The target is a YbjN domain-containing protein from a Chloroflexota bacterium.

Target sequence: MFANNSFEKRVKELANRSGLKLAEVSASRAKLLFTIGGHTQPLWILPYGTVWEFSCPSIVAVENTAELPQPLLVSVLQINATNKRGFWCLEKLGGKEVLEYMHNVPESLLTPDEFERICRSTVSEVEAFEQACLSLVRQLA

Starting binder sequence: DPVVDLFAKALEVLKNGKYDPVVIIALLLLLTRMKDEDDPEVKALYEELREIIRKADDPEEMVEELEEAMKRFRKRRR

Backbone model:
């Protein structure tokens, strides 16, 4: 039976060949969980046609974008100009505006090695950012 | 008040760090902690600092206004 090159089948194949475990998978999304530094970072994968979104939300979540100061937003946009593979963005998730790191990749370009690299780099970017923030607060105490 | 003192220290780091987004996020995290305090004067400070940050379109003016708010808070508490 040839009827289905669905996202679910493809993401399971890539994850299996990459040695990555899916925590959740359906026709419309997948979730991986990474344990880094004693806590868990989720990675979401969503298909938008032939382009897949890989995204990791950060701890920065606000009710309204007005709560985020303009200098922060400017700095984030400037960082995006130097990033080579992914970018910071704001997305409304669960009724809140969440700062997240994202890659958007044509699924036809994904090999198991590239799939793993994107998943890990997306999570690592958010983890490094969050650890830098938390370390600063700890150092000030 | 420990969280207010931490916010003041983070504000000094922001001035020296050329508005590093890591420091800005640290300030926002400290504001969240300040919001949870039971002290009504600290809650009033939180609202004042939040409004300054929300309206900011110039980082130098933002820092100056935040420092003035912290100074006014200190004078009220002696």
């Amino acid at each position: 039976m040839f009827a289905n090159n669905s996202f679910e089948k493809r993401v399971k194949e890539l994850a299996n060949r990459s040695g990555l475990k899916l925590a959740e998978v359906s026709a419309s999304r997948a979730k991986l969980l990474f344990t880094i530094g004693g806590h868990t970072q989720p990675l979401w994968i969503l298909p938008y046609g032939t382009v897949w979104e890989f995204s990791c939300p950060s701890i920065v979540a606000v009710e309204n974008t007005a709560e985020l100061p303009q200098p922060l937003l400017v700095s984030v946009l400037q960082i995006n100009a130097t990033n080579k593979r992914g970018f910071w963005c704001l997305e409304k998730l669960g009724g809140k505006e969440v700062l997240e790191y994202m890659h958007n990749v044509p699924e036809s370009l994904l090999t198991p090695d590239e799939f793993e690299r994107i998943c890990r780099s997306t999570v690592s970017e958010v983890e490094a950012f969050e650890q830098a923030c938390l370390s600063l607060v700890r150092q000030l105490a | 008040d420990p969280v207010v003192d931490l916010f003041a220290k983070a504000l000094e780091v922001l001035k020296n760090g050329k508005y590093d987004p890591v420091v800005i996020i640290a300030l926002l995290l400290l504001l969240t902690r300040m919001k949870d305090e039971d002290d009504p004067e600290v809650k009033a400070l939180y609202e004042e600092l939040r409004e300054i940050i929300r309206k900011a379109d110039d980082p130098e003016e933002m820092v100056e206004e935040l420092e003035e708010a912290m100074k006014r808070f200190r004078k009220r508490r002696r």

Every structure and binding outcome here is a computed prediction, with no affinity measurement behind it.

## Step 1: K9R, R54M, D58T

With K9R, R54M and D58T in the binder, predicted binding is improved. R9 lies against target L140 as lysine did, though without the backbone hydrogen bond. In helix 3, M54 trades target A66 for P69, a suitable nonpolar partner, while loop residue T58 grazes target P71. Other contacts shift too, so no single mutation earns the credit. All three enter the working design.

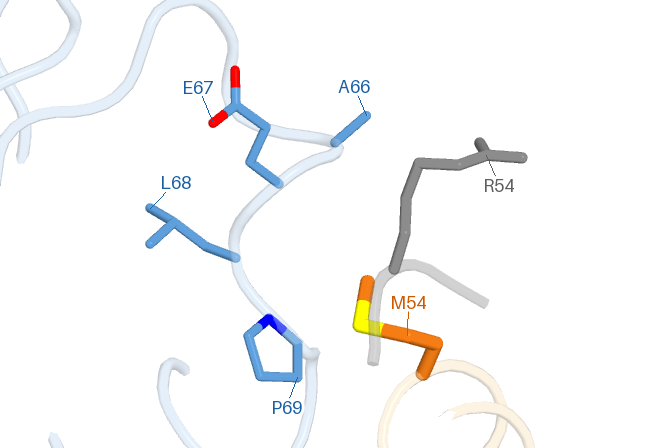
R54M near target A66, E67 and P69, with the old side chain gray, the new one orange and target residues blue. Each close-up shows one of several predicted models, with close polar atoms joined by dashes; the text counts only contacts that most of the models share.

## Step 2: R9K, R33S

R9K and R33S leave predicted binding essentially unchanged. Either long, basic side chain at position 9 rests against target L140. R33 only skims target V137 and A141, so losing that contact with serine seems to cost little. Neither mutation is kept.

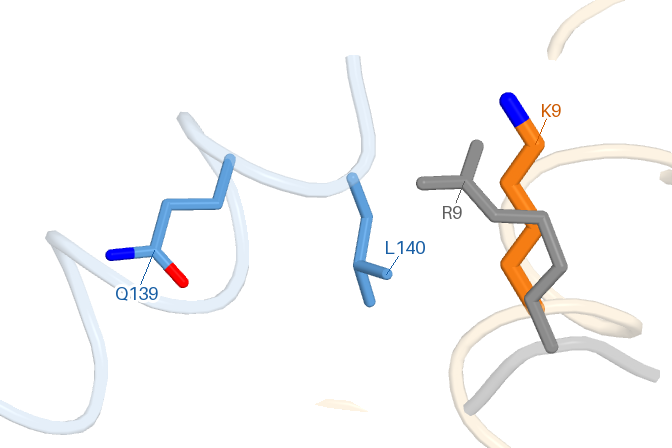
R9K beside target Q139 and L140.

## Step 3: L6M, D38K

L6M and D38K bring improved predicted binding, and both are kept. In helix 1, M6 covers target L140 and A141, just as leucine did. Loop position 38 has no lasting target contact before or after. Flexible methionine may fit more comfortably, but the contacts do not explain the gain.

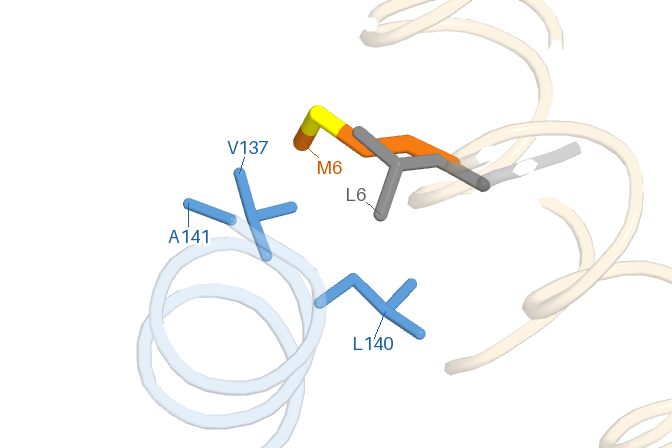
L6M near target V137, L140 and A141.

## Step 4: M6R, R9Q

After M6R and R9Q, predicted binding is reduced. R6 leaves target L140 and A141 and merely brushes Q139. Q9 loses both the packing against target L140 and the backbone hydrogen bond that R9 makes in the current model. Helix 1 probably loses its hold on this nonpolar patch, and the working design stands.

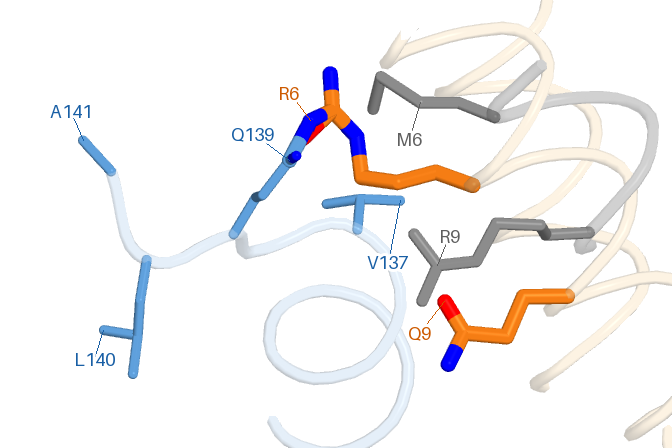
M6R and R9Q near target V137, Q139, L140 and A141.

## Step 5: I25V, P59V

Predicted binding is improved by I25V and P59V, which carry forward. In helix 2, the smaller V25 retains target L72, F129 and C133 and adds V60. At the start of helix 4, V59 keeps target P71 but gives up V74. Binder I24 also picks up target P69 and P71, so helix 2 may be settling more snugly, although either mutation could be responsible.

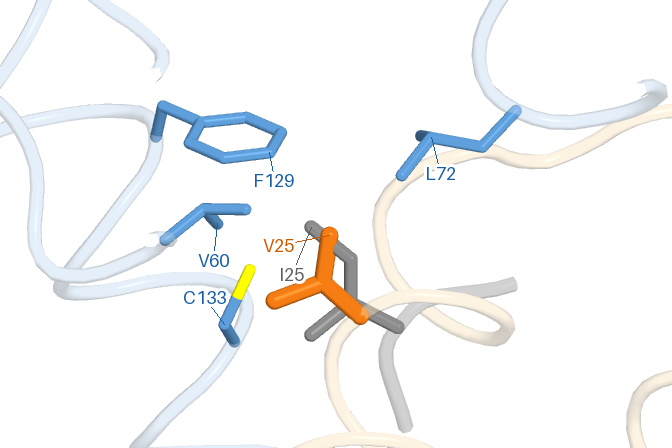
I25V among target V60, L72, F129 and C133.

## Step 6: V25Y, A56Y, T58I

The combination V25Y, A56Y and T58I leaves predicted binding sharply reduced, and is dropped. No reliable bound structure emerges. Binder loop positions 56 and 58 were only lightly engaged near target P71, whereas V25 sat among target V60, L72, F129 and C133. Crowding that pocket with tyrosine is a plausible, though unisolated, cause.

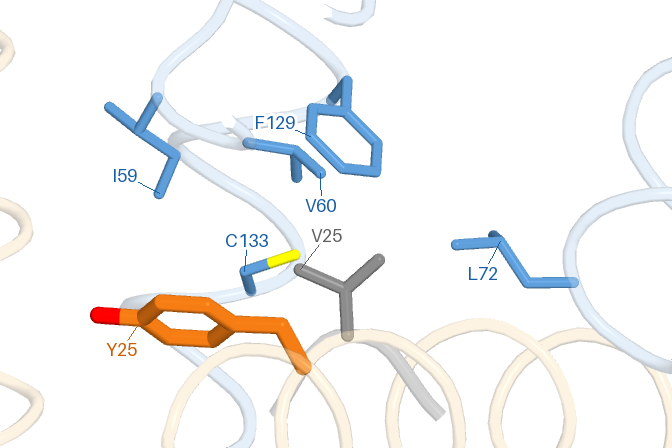
V25Y with target I59, V60, L72, F129 and C133.

## Step 7: A10P, L28F

With A10P and L28F, predicted binding is greatly reduced, and the binder cannot be placed with confidence. A10 only grazed target L140, but proline lacks the amide hydrogen a helix needs and could distort helix 1. Phenylalanine may also be too bulky where L28 met target P69. Both are discarded.

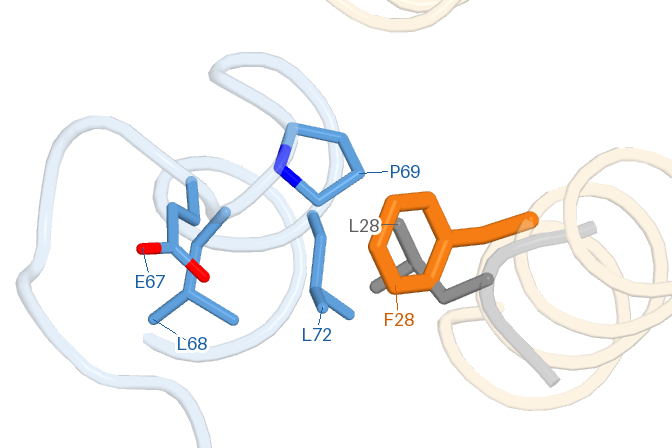
L28F near target E67, L68, P69 and L72.

## Step 8: D20I, P21A

D20I and P21A give improved predicted binding and join the working design. At the start of helix 2, D20 had no stable partner, whereas I20 leans against target S75. A21 replaces proline's packing against that serine with a hydrogen bond from its own backbone. Removing proline frees an amide hydrogen, which plausibly allows this bond.

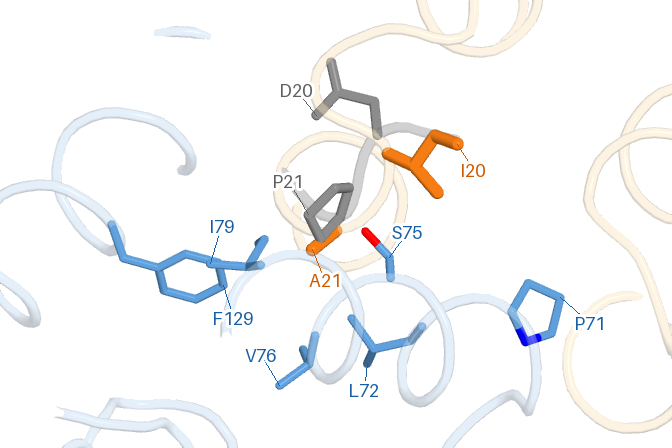
D20I and P21A near target L72, S75, V76 and I79.

## Step 9: I53L, D57K

For I53L and D57K, predicted binding is improved, so both stay. In helix 3, L53 touches target P69 more lightly than isoleucine did, and K57, like aspartate, only skims target Q70 and P71. Binder I24 regains target P69, but other contacts disappear, leaving the gain without a clear explanation.

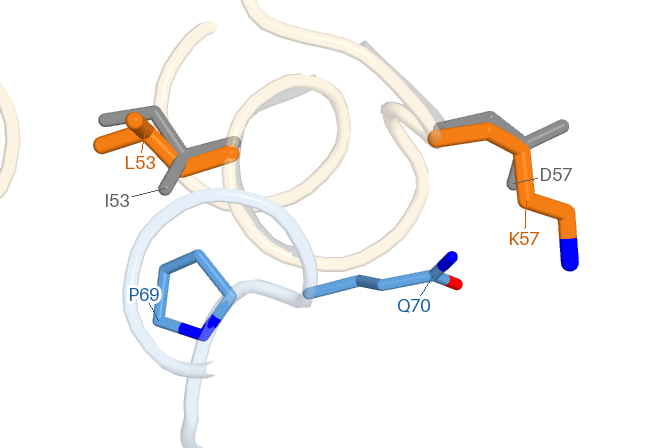
I53L and D57K beside target P69 and Q70.

## Step 10: L31N, E41L

L31N and E41L leave predicted binding heavily reduced, with no dependable model of the complex. Neither original residue holds a steady target contact, so the cause may lie within the binder. Asparagine is polar and a poor helix former, and could undermine helix 2 at position 31. The pair is set aside.

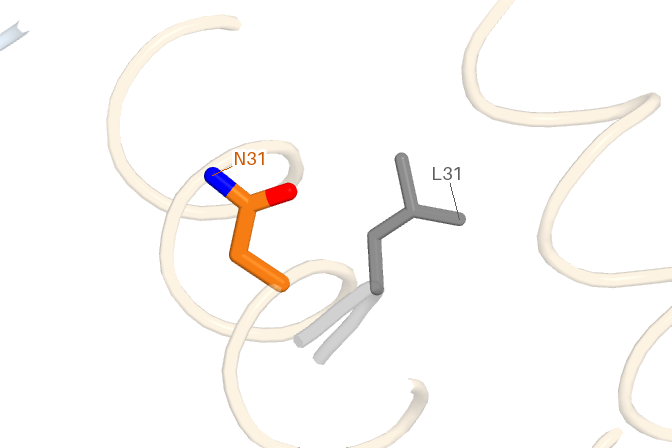
L31N, with the variant laid onto the earlier design's pose and no target residue close enough to draw.

## Step 11: R9A, A26E, M54N

Predicted binding is greatly reduced with R9A, A26E and M54N, and none is kept. A9 hardly reaches target L140 and loses the hydrogen bond, while N54 loosens the contact with target E67. E26 retains target L136 and adds packing and a backbone hydrogen bond to V137, but binder V23 loses target L136. Placing a charge against this hydrophobic surface may cost more than the new bond repays.

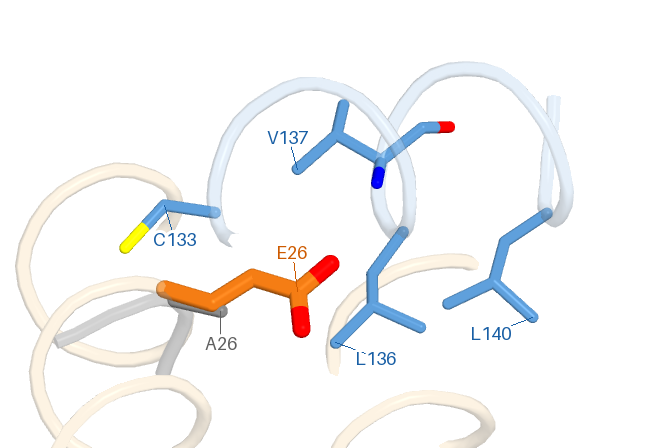
A26E against target C133, L136, V137 and L140.

## Step 12: A21P, L30M, E64R

Introducing A21P, L30M and E64R leaves predicted binding much reduced. P21 contacts target S75, V76 and I79 but forfeits the backbone hydrogen bond. M30 adds target L140 to V137, and position 64 stays off the interface. The lost bond is a suspect, though earlier designs tolerated P21, and the contacts do not explain so large a drop. The working design is retained.

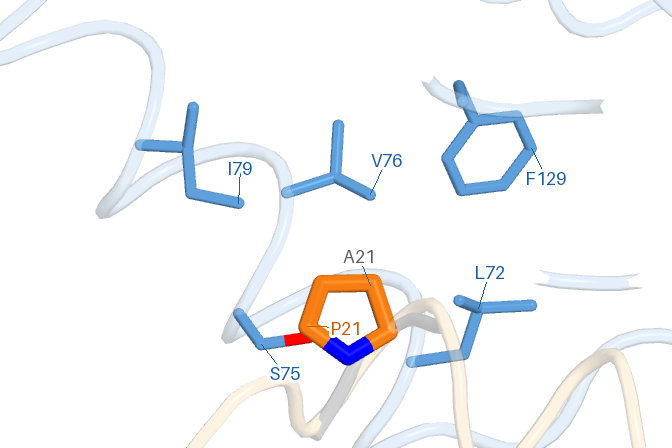
A21P near target S75, V76 and I79.

## Step 13: R9Q, R33Q

With R9Q and R33Q, predicted binding is reduced, and neither carries forward. This time Q9 does lie against target L140, but the backbone hydrogen bond is again missing. Position 33 grazes target V137 either way. Alongside step 4, this suggests that the shorter, neutral glutamine is a poor substitute at position 9.

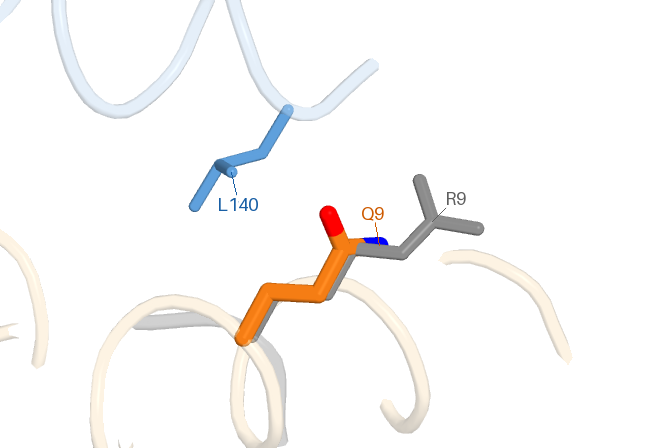
R9Q beside target L140.

## Step 14: L29I, M54K

L29I and M54K yield improved predicted binding and are adopted. I29 preserves leucine's contact with target V137. Where M54 simply rested against target E67, K54 forms a salt bridge with it and also reaches A66. Binder R50, a helical turn away, now pairs with the same glutamate. Charge complementarity is a likely contributor, though L29I may also help.

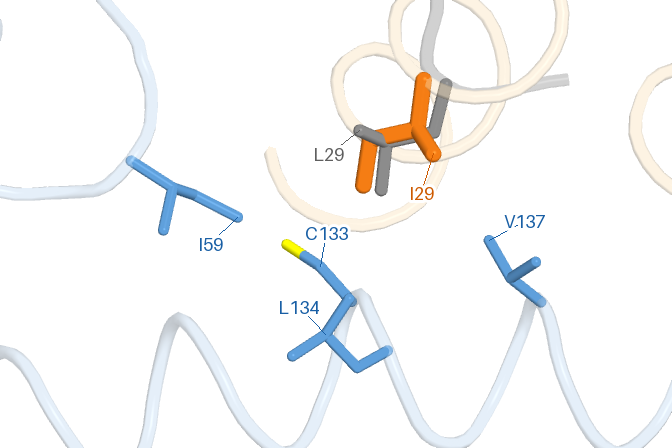
L29I near target I59, C133, L134 and V137.

## Step 15: A26N, R50T

Under A26N and R50T, predicted binding is strongly reduced, so both are left behind. N26 still meets target L136, but brings a polar amide to a nonpolar surface. T50 loses the salt bridge to target E67, and binder M6 and I29 slip off target V137. Either mutation could account for the decline.

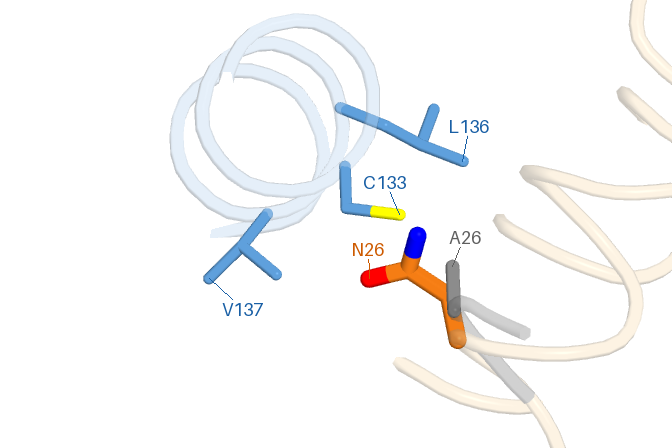
A26N near target C133, L136 and V137.

## Step 16: A10P, I24N, L30G

A10P, I24N and L30G leave predicted binding drastically reduced, with no trustworthy docked arrangement, and are not kept. Asparagine replaces the hydrophobic side chain that covered target P69, P71 and L72. Binder positions 10 and 30 had only faint contacts near target L140, but proline and glycine could destabilize their helices.

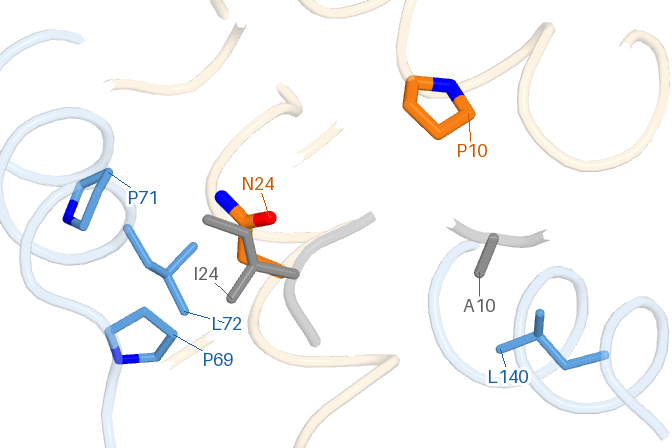
I24N and A10P with target P69, P71, L72 and L140.

## The resulting design

The design from step 14 is the best overall. Its predicted binding is greatly improved over the start, and its interface is modelled confidently.

Final sequence: DPVVDMFARALEVLKNGKYIAVVIVALLILLTRMKDEKDPEVKALYEELREILKKAKTVEEMVEELEEAMKRFRKRRR

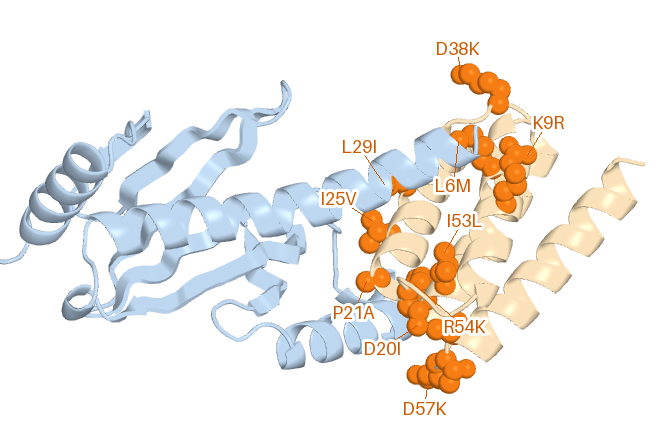
The whole final complex, with the target pale blue, the binder pale orange and side chains that differ from the start as orange spheres.

## What this target wants

The predictions favor a hydrophobic helix 2 at the center. Binder V22 and V25 meet the target surface around F129 and C133, I24 and L28 cover target P69, and V23, A26 and I29 line target L136 and V137. Compact nonpolar residues suit positions 25 and 26. At the helix's start, I20 and the free backbone amide of A21 engage target S75.

On one flank, the models favor nonpolar M6 and a long, basic residue at position 9 against target L140. On the other, they favor positive charges at binder positions 50 and 54 for target E67, with L53 and M62 beside target P69.

They disfavor aromatic bulk at binder positions 25 and 28, polar residues at 24, 26 and 31, shorter neutral residues at 9, and proline or glycine in mid-helix. Because the mutations came in groups, each of these preferences remains an inference.